# Substitutions in a minibinder against Cu-Zn superoxide dismutase

The target was superoxide dismutase [Cu-Zn] from Betaproteobacteria.

Target sequence: MPYRFLILAASAAALTACSTPEPQPAQAIARLQATSGSKVSGDVKFTQKTGQQVVINAVIHGLKPNSEHGFHIHDKGDCGDNGNAAAGHFNPSGNPHGKYDSTQHHMGDLPSLKADSNGVATVNVQSADITLLAGPGNVIGRAVIVHAQPDDYTTQPTGNAGARIACAVISRD

Starting minibinder sequence: QLSYAERLRYFLRFYRNAMRNYRRQIAALRRKRRRGGDAAAVRAEEAELRRYYAEEIYYYYDYYLLQ

Predicted starting complex, target first:
């Protein structure tokens, strides 16, 4: 009888531990443009792995040293009229304005910027409220705005944060 | 993509919450007036608040239901 080698092909090797590529995270960026005569600049980066919270990273320059500034996502991705064309805070749930980590706040309410002695604010936070994916919390195509004054976290509907001194549209990166 | 039924549910939740917030703020302004607040200033604040919520409601009606 002729020798028949049953080659048990290593076809299992083609289906081993590397057969499922890791999903790429969603990424977006808002590149701040100064408004209302300010010198504020910086990039706001948004990253989201599927099924996870949005990570927000930013370094923002040109702020008054040792100051605090309201920092929010606004409804419209339109920075015209010194950022006023962006309209109100992003609020798809209809909540009142509040502190970022309170039980009631706008989805667009972010931690206030705290500028160091060089006029630089650094942001590194996670948000459970917003998404870069489909749904009512999707911030793609909306605007990020830096305000001239601190957010008092209680005055409705804006936190009394004052003039808009930087604005950027959030776009996929 | 969200279905129409899902978008309607999101809008109605928004609307209920927004109207509750509006009514609370109006009630607070009216208490301020009854306690001796400047009637003209309170009336101006009430008008601005009504305008803000009318615009917000219209925006989210369009966002949820007309897109």

All structures and binding effects described here, however plausible, were computed rather than measured.

Mutant 1. The starting binder received E to K at position 45, where the glutamate, in helix 2, had made no lasting contact with the target. The calculation favored the substitution, and the mutant became the working design. K45 hydrogen-bonded to the backbone of target Q156. Lysine is long and can donate a hydrogen bond to a backbone carbonyl, which glutamate cannot, and this probably explained the gain.

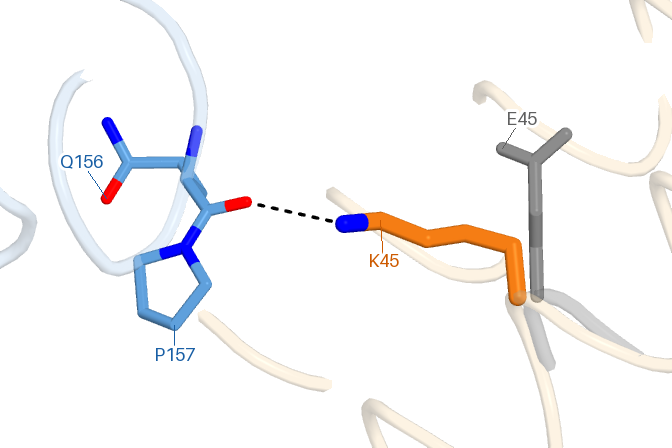
E to K at position 45, with the old side chain in gray, the new one in orange, and target Q156 and P157 in blue. Here and below, any dashes link polar atoms that lie close in one sampled model; the description keeps to bonds found in a majority of the models.

Mutant 2. F to N at position 14 was combined with Y to D at position 59. F14, in helix 1, had rested on target P92, S93 and G94. Y59, in helix 2, had lain against target D75 and K76, hydrogen-bonding to R142 and the D75 backbone. The pair was predicted to be strongly deleterious. No reliable binding geometry emerged, perhaps because two aromatic surfaces were lost and a negative charge was introduced near target D75.

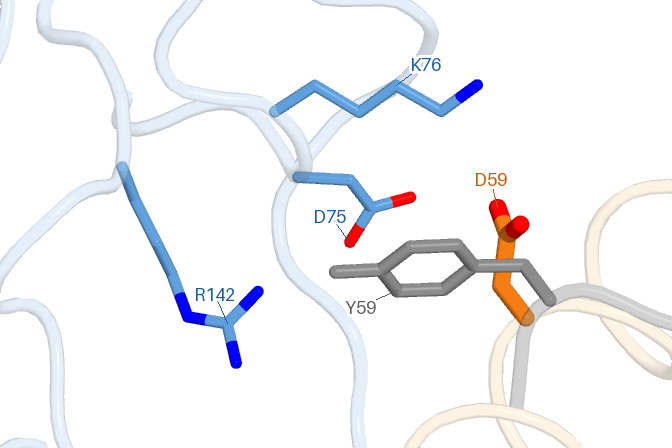
Y to D at position 59, overlaid on the earlier design's pose, with target D75, K76 and R142.

Mutant 3. Helix 2 received E to L at position 56 and Y to R at position 64. E56 had sat near the like charge of target D75, while Y64 had touched target P136 and hydrogen-bonded to the P92 backbone. The mutant was expected to be a much weaker binder. It could not be placed on the target with confidence. Losing the tyrosine's contacts was a plausible cause, although neither substitution was tested alone.

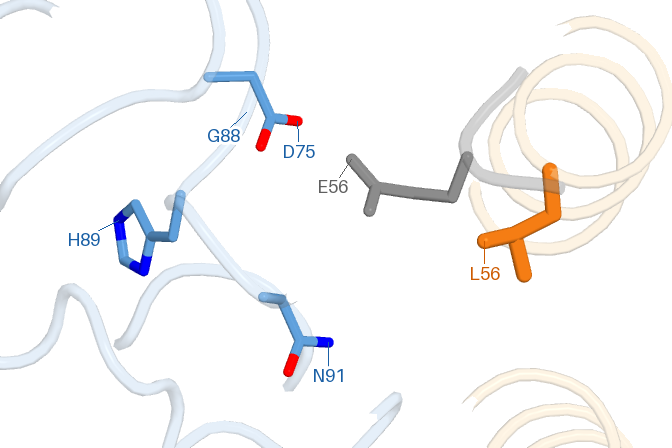
E to L at position 56, overlaid on the earlier design's pose, with target D75, G88, H89 and N91.

Mutant 4. The substitutions were Q to D at position 25, in helix 1, and Y to W at position 52, in helix 2. The old residues had contacted target Q156 and P157, respectively. Together the changes were computed to be unfavorable. Both contacts persisted, and binder L49 reached target P157, but binder A18 lost its backbone hydrogen bond to target G94. The new side chains may have shifted how the helices sat.

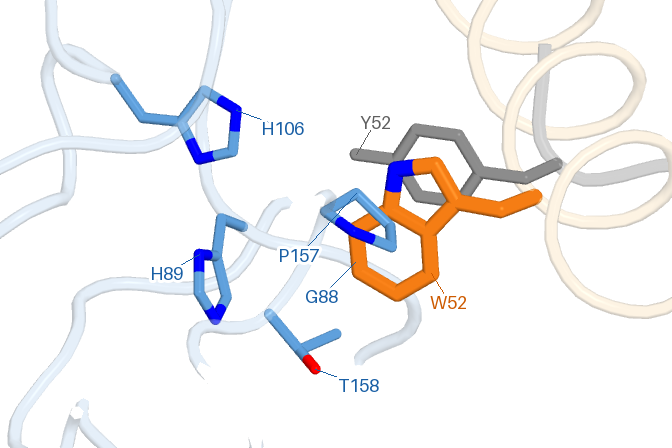
Y to W at position 52, with target G88, H89, H106, P157 and T158.

Mutant 5. N to V at position 21 accompanied E to D at position 56. N21, in helix 1, had touched target P96 and hydrogen-bonded to the G94 backbone, and E56 had lain near target D75. The combination was predicted to be beneficial and became the working design. V21 fitted against target P96 and Q156, while binder Y52 gained contact with target G88 and a hydrogen bond to the H89 backbone. Since D56 still faced a like charge, valine's nonpolar packing seemed the likelier contributor, though its effect was not isolated.

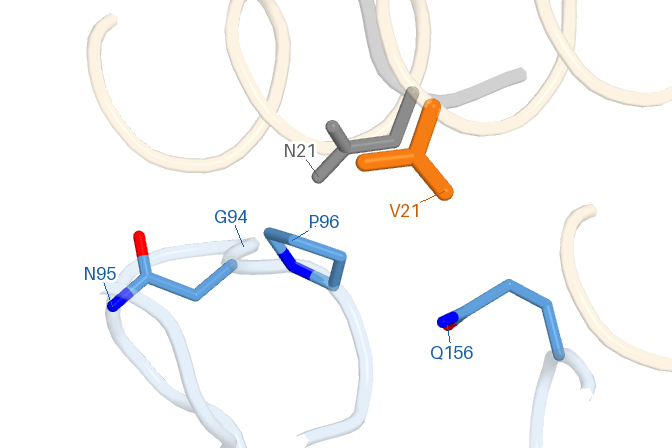
N to V at position 21, with target G94, N95, P96 and Q156.

Mutant 6. This mutant carried Q to E at position 25 and D to S at position 56. Q25 had leaned on target Q156, and D56 had neighbored target D75. It was expected to be a stronger binder, and both substitutions entered the working design. E25 kept the contact with target Q156, joined by binder L49, whereas S56 had no persistent partner. Relief of charge repulsion at position 56 was a reasonable explanation, but the glutamate may also have contributed.

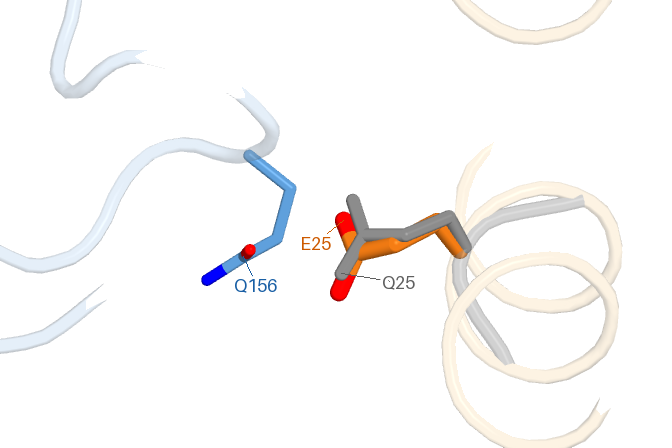
Q to E at position 25, beside target Q156.

Mutant 7. Two neighbors in helix 1 were changed, N to V at position 17 and A to L at position 18. N17 had touched target G94 and hydrogen-bonded to the S93 backbone, while A18 had shared a backbone hydrogen bond with target G94. The calculation strongly disfavored the pair and gave no dependable complex. Valine's side chain cannot hydrogen-bond, and leucine may have been too bulky where the backbones met.

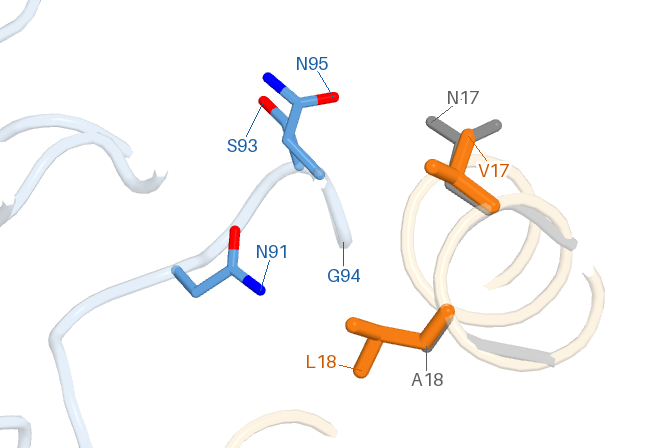
N to V at position 17 and A to L at position 18, overlaid on the earlier design's pose, with target N91, S93, G94 and N95.

Mutant 8. V to H at position 21 replaced the valine lying against target P96 and Q156. This was computed to be highly unfavorable. H21 still touched target P96 and hydrogen-bonded to Q104, but it no longer met Q156, and binder Y52 lost its contacts with target G88 and H89. The larger, polar ring apparently disturbed a fit worth more than the added hydrogen bond.

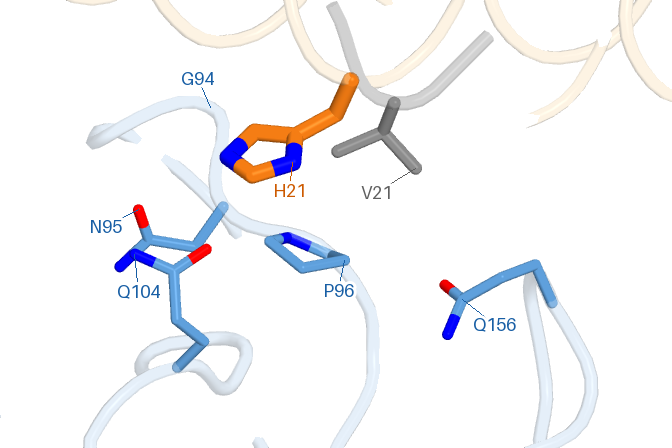
V to H at position 21, with target G94, N95, P96, Q104 and Q156.

Mutant 9. A to Q at position 18 was paired with V to S at position 21. The A18 backbone had bonded to target G94, and V21 had contacted target P96 and Q156. A weaker binder was expected. Q18 touched target G94 without the hydrogen bond, S21 only grazed target P96, and binder Y52 again lost target G88 and H89. Serine probably offered too little nonpolar surface, though the glutamine could have shared the blame.

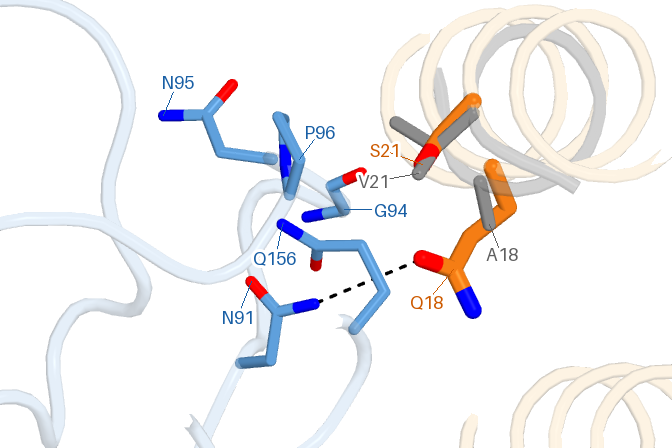
V to S at position 21 and A to Q at position 18, with target G94, P96 and Q156.

Mutant 10. Helix 1 received R to K at position 13 and E to Q at position 25. R13 had only brushed target S93, while E25 had rested on target Q156. The mutant was predicted to be deleterious. K13 found no stable partner, but Q25 hydrogen-bonded to target Q156, and binder N17 to target N95. These gains may have been outweighed by losses along the helix, where F14, A18 and V21 gave up interactions with target S93, G94 and Q156, respectively.

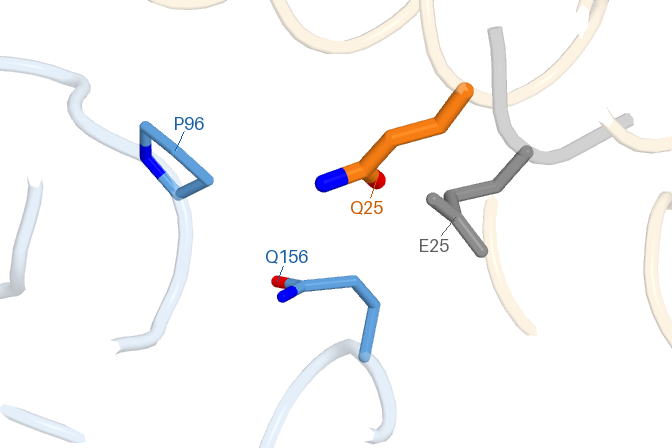
E to Q at position 25, with target P96 and Q156.

Mutant 11. R to Q at position 13 came with V to K at position 21. R13 had made marginal contact with target S93, and V21 had sat against target P96 and Q156. The result was computed to be very unfavorable, with no trustworthy binding arrangement. A long, charged residue in valine's compact site was the likelier cause, but the two effects could not be separated.

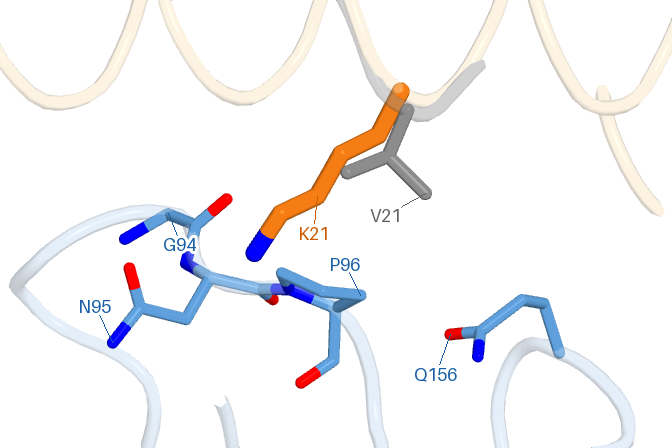
V to K at position 21, overlaid on the earlier design's pose, with target G94, N95, P96 and Q156.

Mutant 12. The substitutions were A to N at position 18 and E to G at position 25. A18 had bonded through its backbone to target G94, and E25 had touched target Q156. The pair was disfavored by the calculation. N18 scarcely reached target G94, and neither G25 nor binder L49 held target Q156. A new hydrogen bond from binder Y63 to the target P136 backbone apparently did not compensate. Both new residues also suit helices less well than those they replaced.

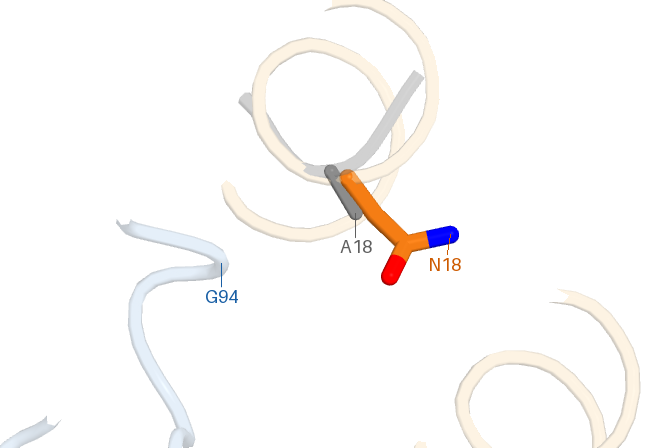
A to N at position 18, beside target G94.

Mutant 13. L to W at position 49 enlarged a helix 2 residue that had contacted target Q156. The substitution was predicted to be severely deleterious. W49 kept that contact, but binder K45 lost its hydrogen bond to the target Q156 backbone. The bulky indole, one helical turn from the lysine, may have displaced it.

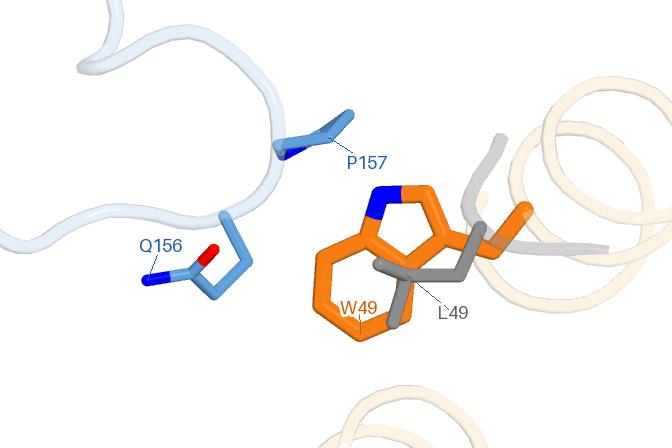
L to W at position 49, with target Q156 and P157.

Mutant 14. F to N at position 14 was made alone, replacing the ring that had covered target P92, S93 and G94. The mutant was expected to be a far weaker binder, and its position on the target was uncertain. This substitution, also present in mutant 2, thus sufficed to disrupt the modelled interface, presumably because a short amide could not replace the ring's broad packing surface.

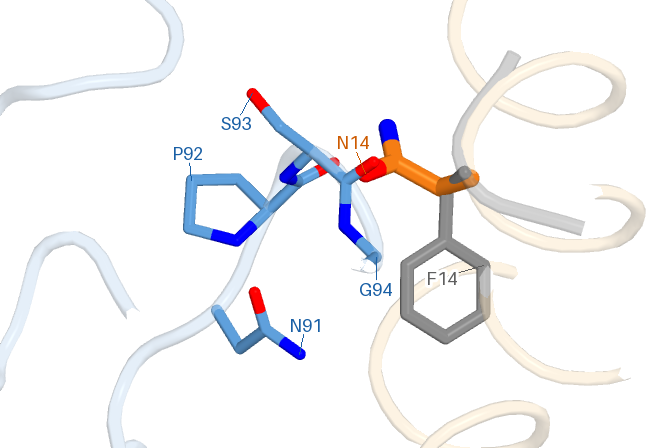
F to N at position 14, overlaid on the earlier design's pose, with target N91, P92, S93 and G94.

Mutant 15. E to L at position 25 put a nonpolar side chain where glutamate had met target Q156. The calculation heavily disfavored it. L25 still touched target Q156, but binder V21 no longer did. Leucine may have disturbed the shared packing there, although this small contact change did not explain so large an effect.

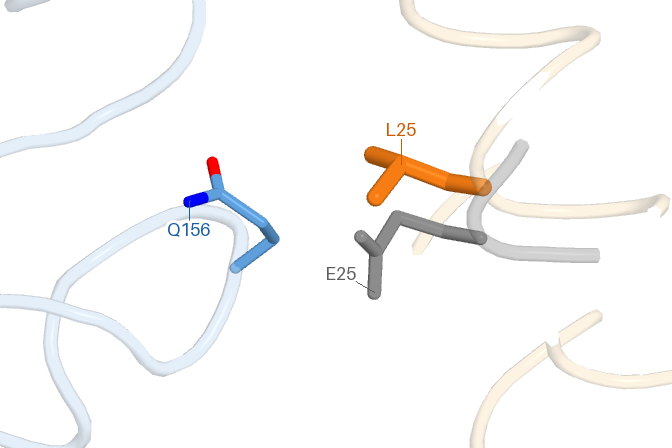
E to L at position 25, beside target Q156.

Mutant 16. Helix 1 received Y to I at position 10 and F to Q at position 14. Y10 had lain on target P136, and F14 on target P92, S93 and G94. The combination was computed to be unfavorable. I10 hardly reached target P136, while Q14 contacted target P92 and G94 and hydrogen-bonded to the N91 backbone. Binder Y63 and Y64 lost their hydrogen bonds to target R142 and P92. Glutamine, longer than asparagine, may have filled part of the ring's place.

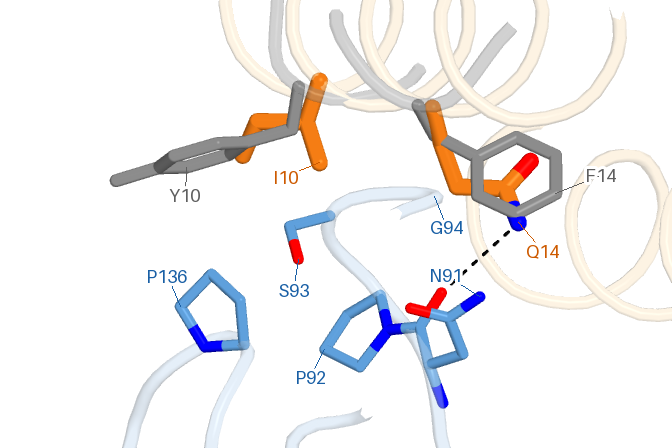
F to Q at position 14 and Y to I at position 10, with target N91, P92, S93, G94 and P136.

Mutant 17. Y to H at position 59 replaced the tyrosine that had lain against target D75 and K76 and hydrogen-bonded to R142 and the D75 backbone. The change was predicted to be neutral and was not kept. H59 preserved the packing but neither hydrogen bond, suggesting that the ring mattered more than those bonds.

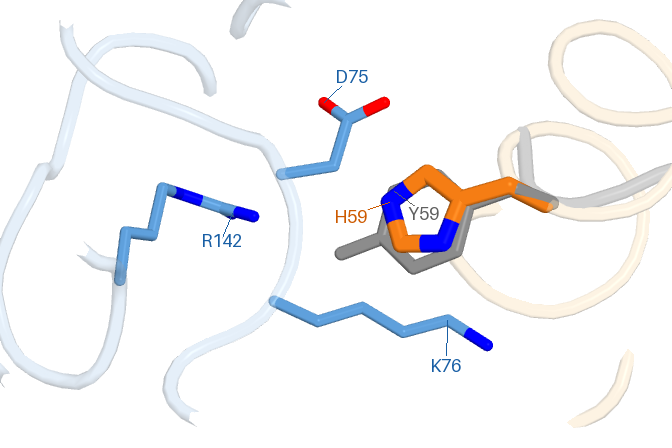
Y to H at position 59, with target D75, K76 and R142.

Mutant 18. Y to K at position 10 replaced a ring resting on target P136. The calculation neither favored nor disfavored it, so the working design retained tyrosine. K10 still contacted target P136, probably through the nonpolar part of its side chain. Binder Y63 lost its hydrogen bond to target R142 at no evident cost.

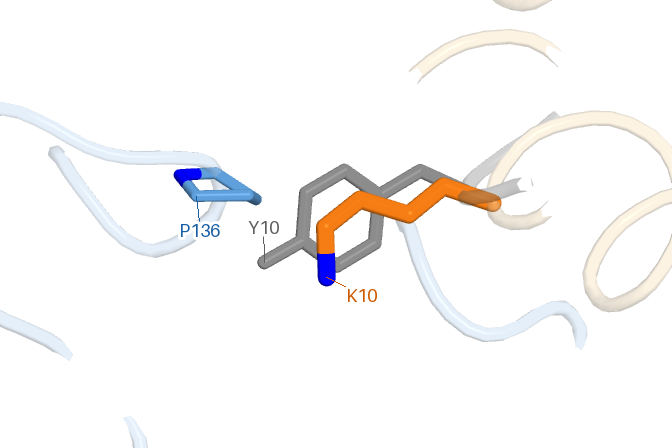
Y to K at position 10, beside target P136.

Mutant 19. E to Y at position 25 introduced a ring where glutamate had contacted target Q156. This mutant was expected to be a weaker binder. Y25 kept the contact and binder L49 gained target P157, but binder V21 lost target Q156. As with leucine, a bulky, less polar residue seemed to interfere with the nearby valine.

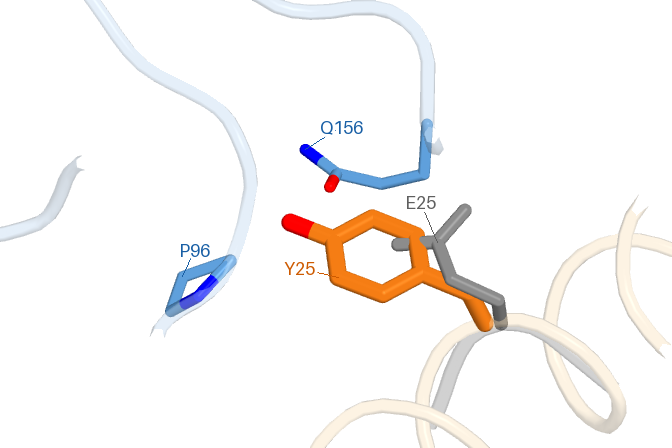
E to Y at position 25, with target P96 and Q156.

The best design overall was mutant 6. Relative to the start it carried N to V at position 21, Q to E at position 25, E to K at position 45 and E to S at position 56. It was expected to be a much stronger binder than the starting design, and its interface was predicted with confidence.

Final sequence: QLSYAERLRYFLRFYRNAMRVYRREIAALRRKRRRGGDAAAVRAKEAELRRYYAESIYYYYDYYLLQ

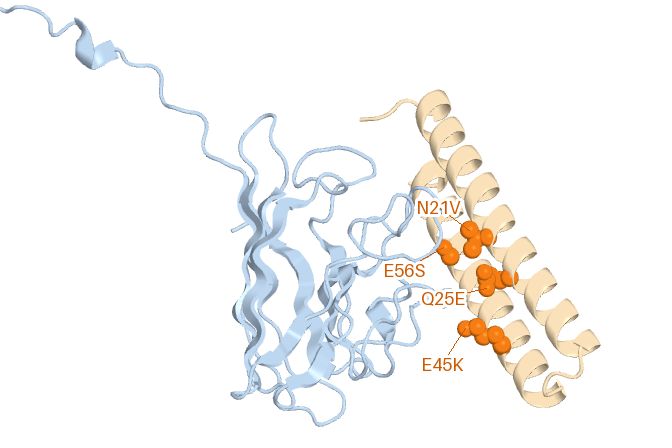
The final complex, with the target in pale blue, the binder in pale orange, and side chains that differ from the start as orange spheres.

The predictions favored a binder that lay closely along the target's loops. In helix 1, this meant an aromatic F14 over target P92 to G94, a hydrogen-bonding N17, a small A18 beside target G94, and a compact, nonpolar V21 against target P96 and Q156. Around target Q156, the preferred binder residues were glutamate at 25, lysine at 45 as a hydrogen-bond donor, and the moderately sized leucine at 49.

Further along helix 2, the favored design had Y52 against target G88, H89 and P157, and a small, uncharged residue at 56. Binder Y60, Y63 and Y64 together contacted target D75, N91, P92, P136 and R142, although their individual importance was not tested. Position 59 tolerated histidine, and position 10 lysine.

The predictions argued against asparagine at 14, histidine at 21, leucine or tyrosine at 25, and tryptophan at 49. Paired substitutions also cautioned, less directly, against larger residues at 18, other polar residues at 21, and negative charge near target D75. Extra hydrogen bonds were not favored when they came at the expense of the existing fit.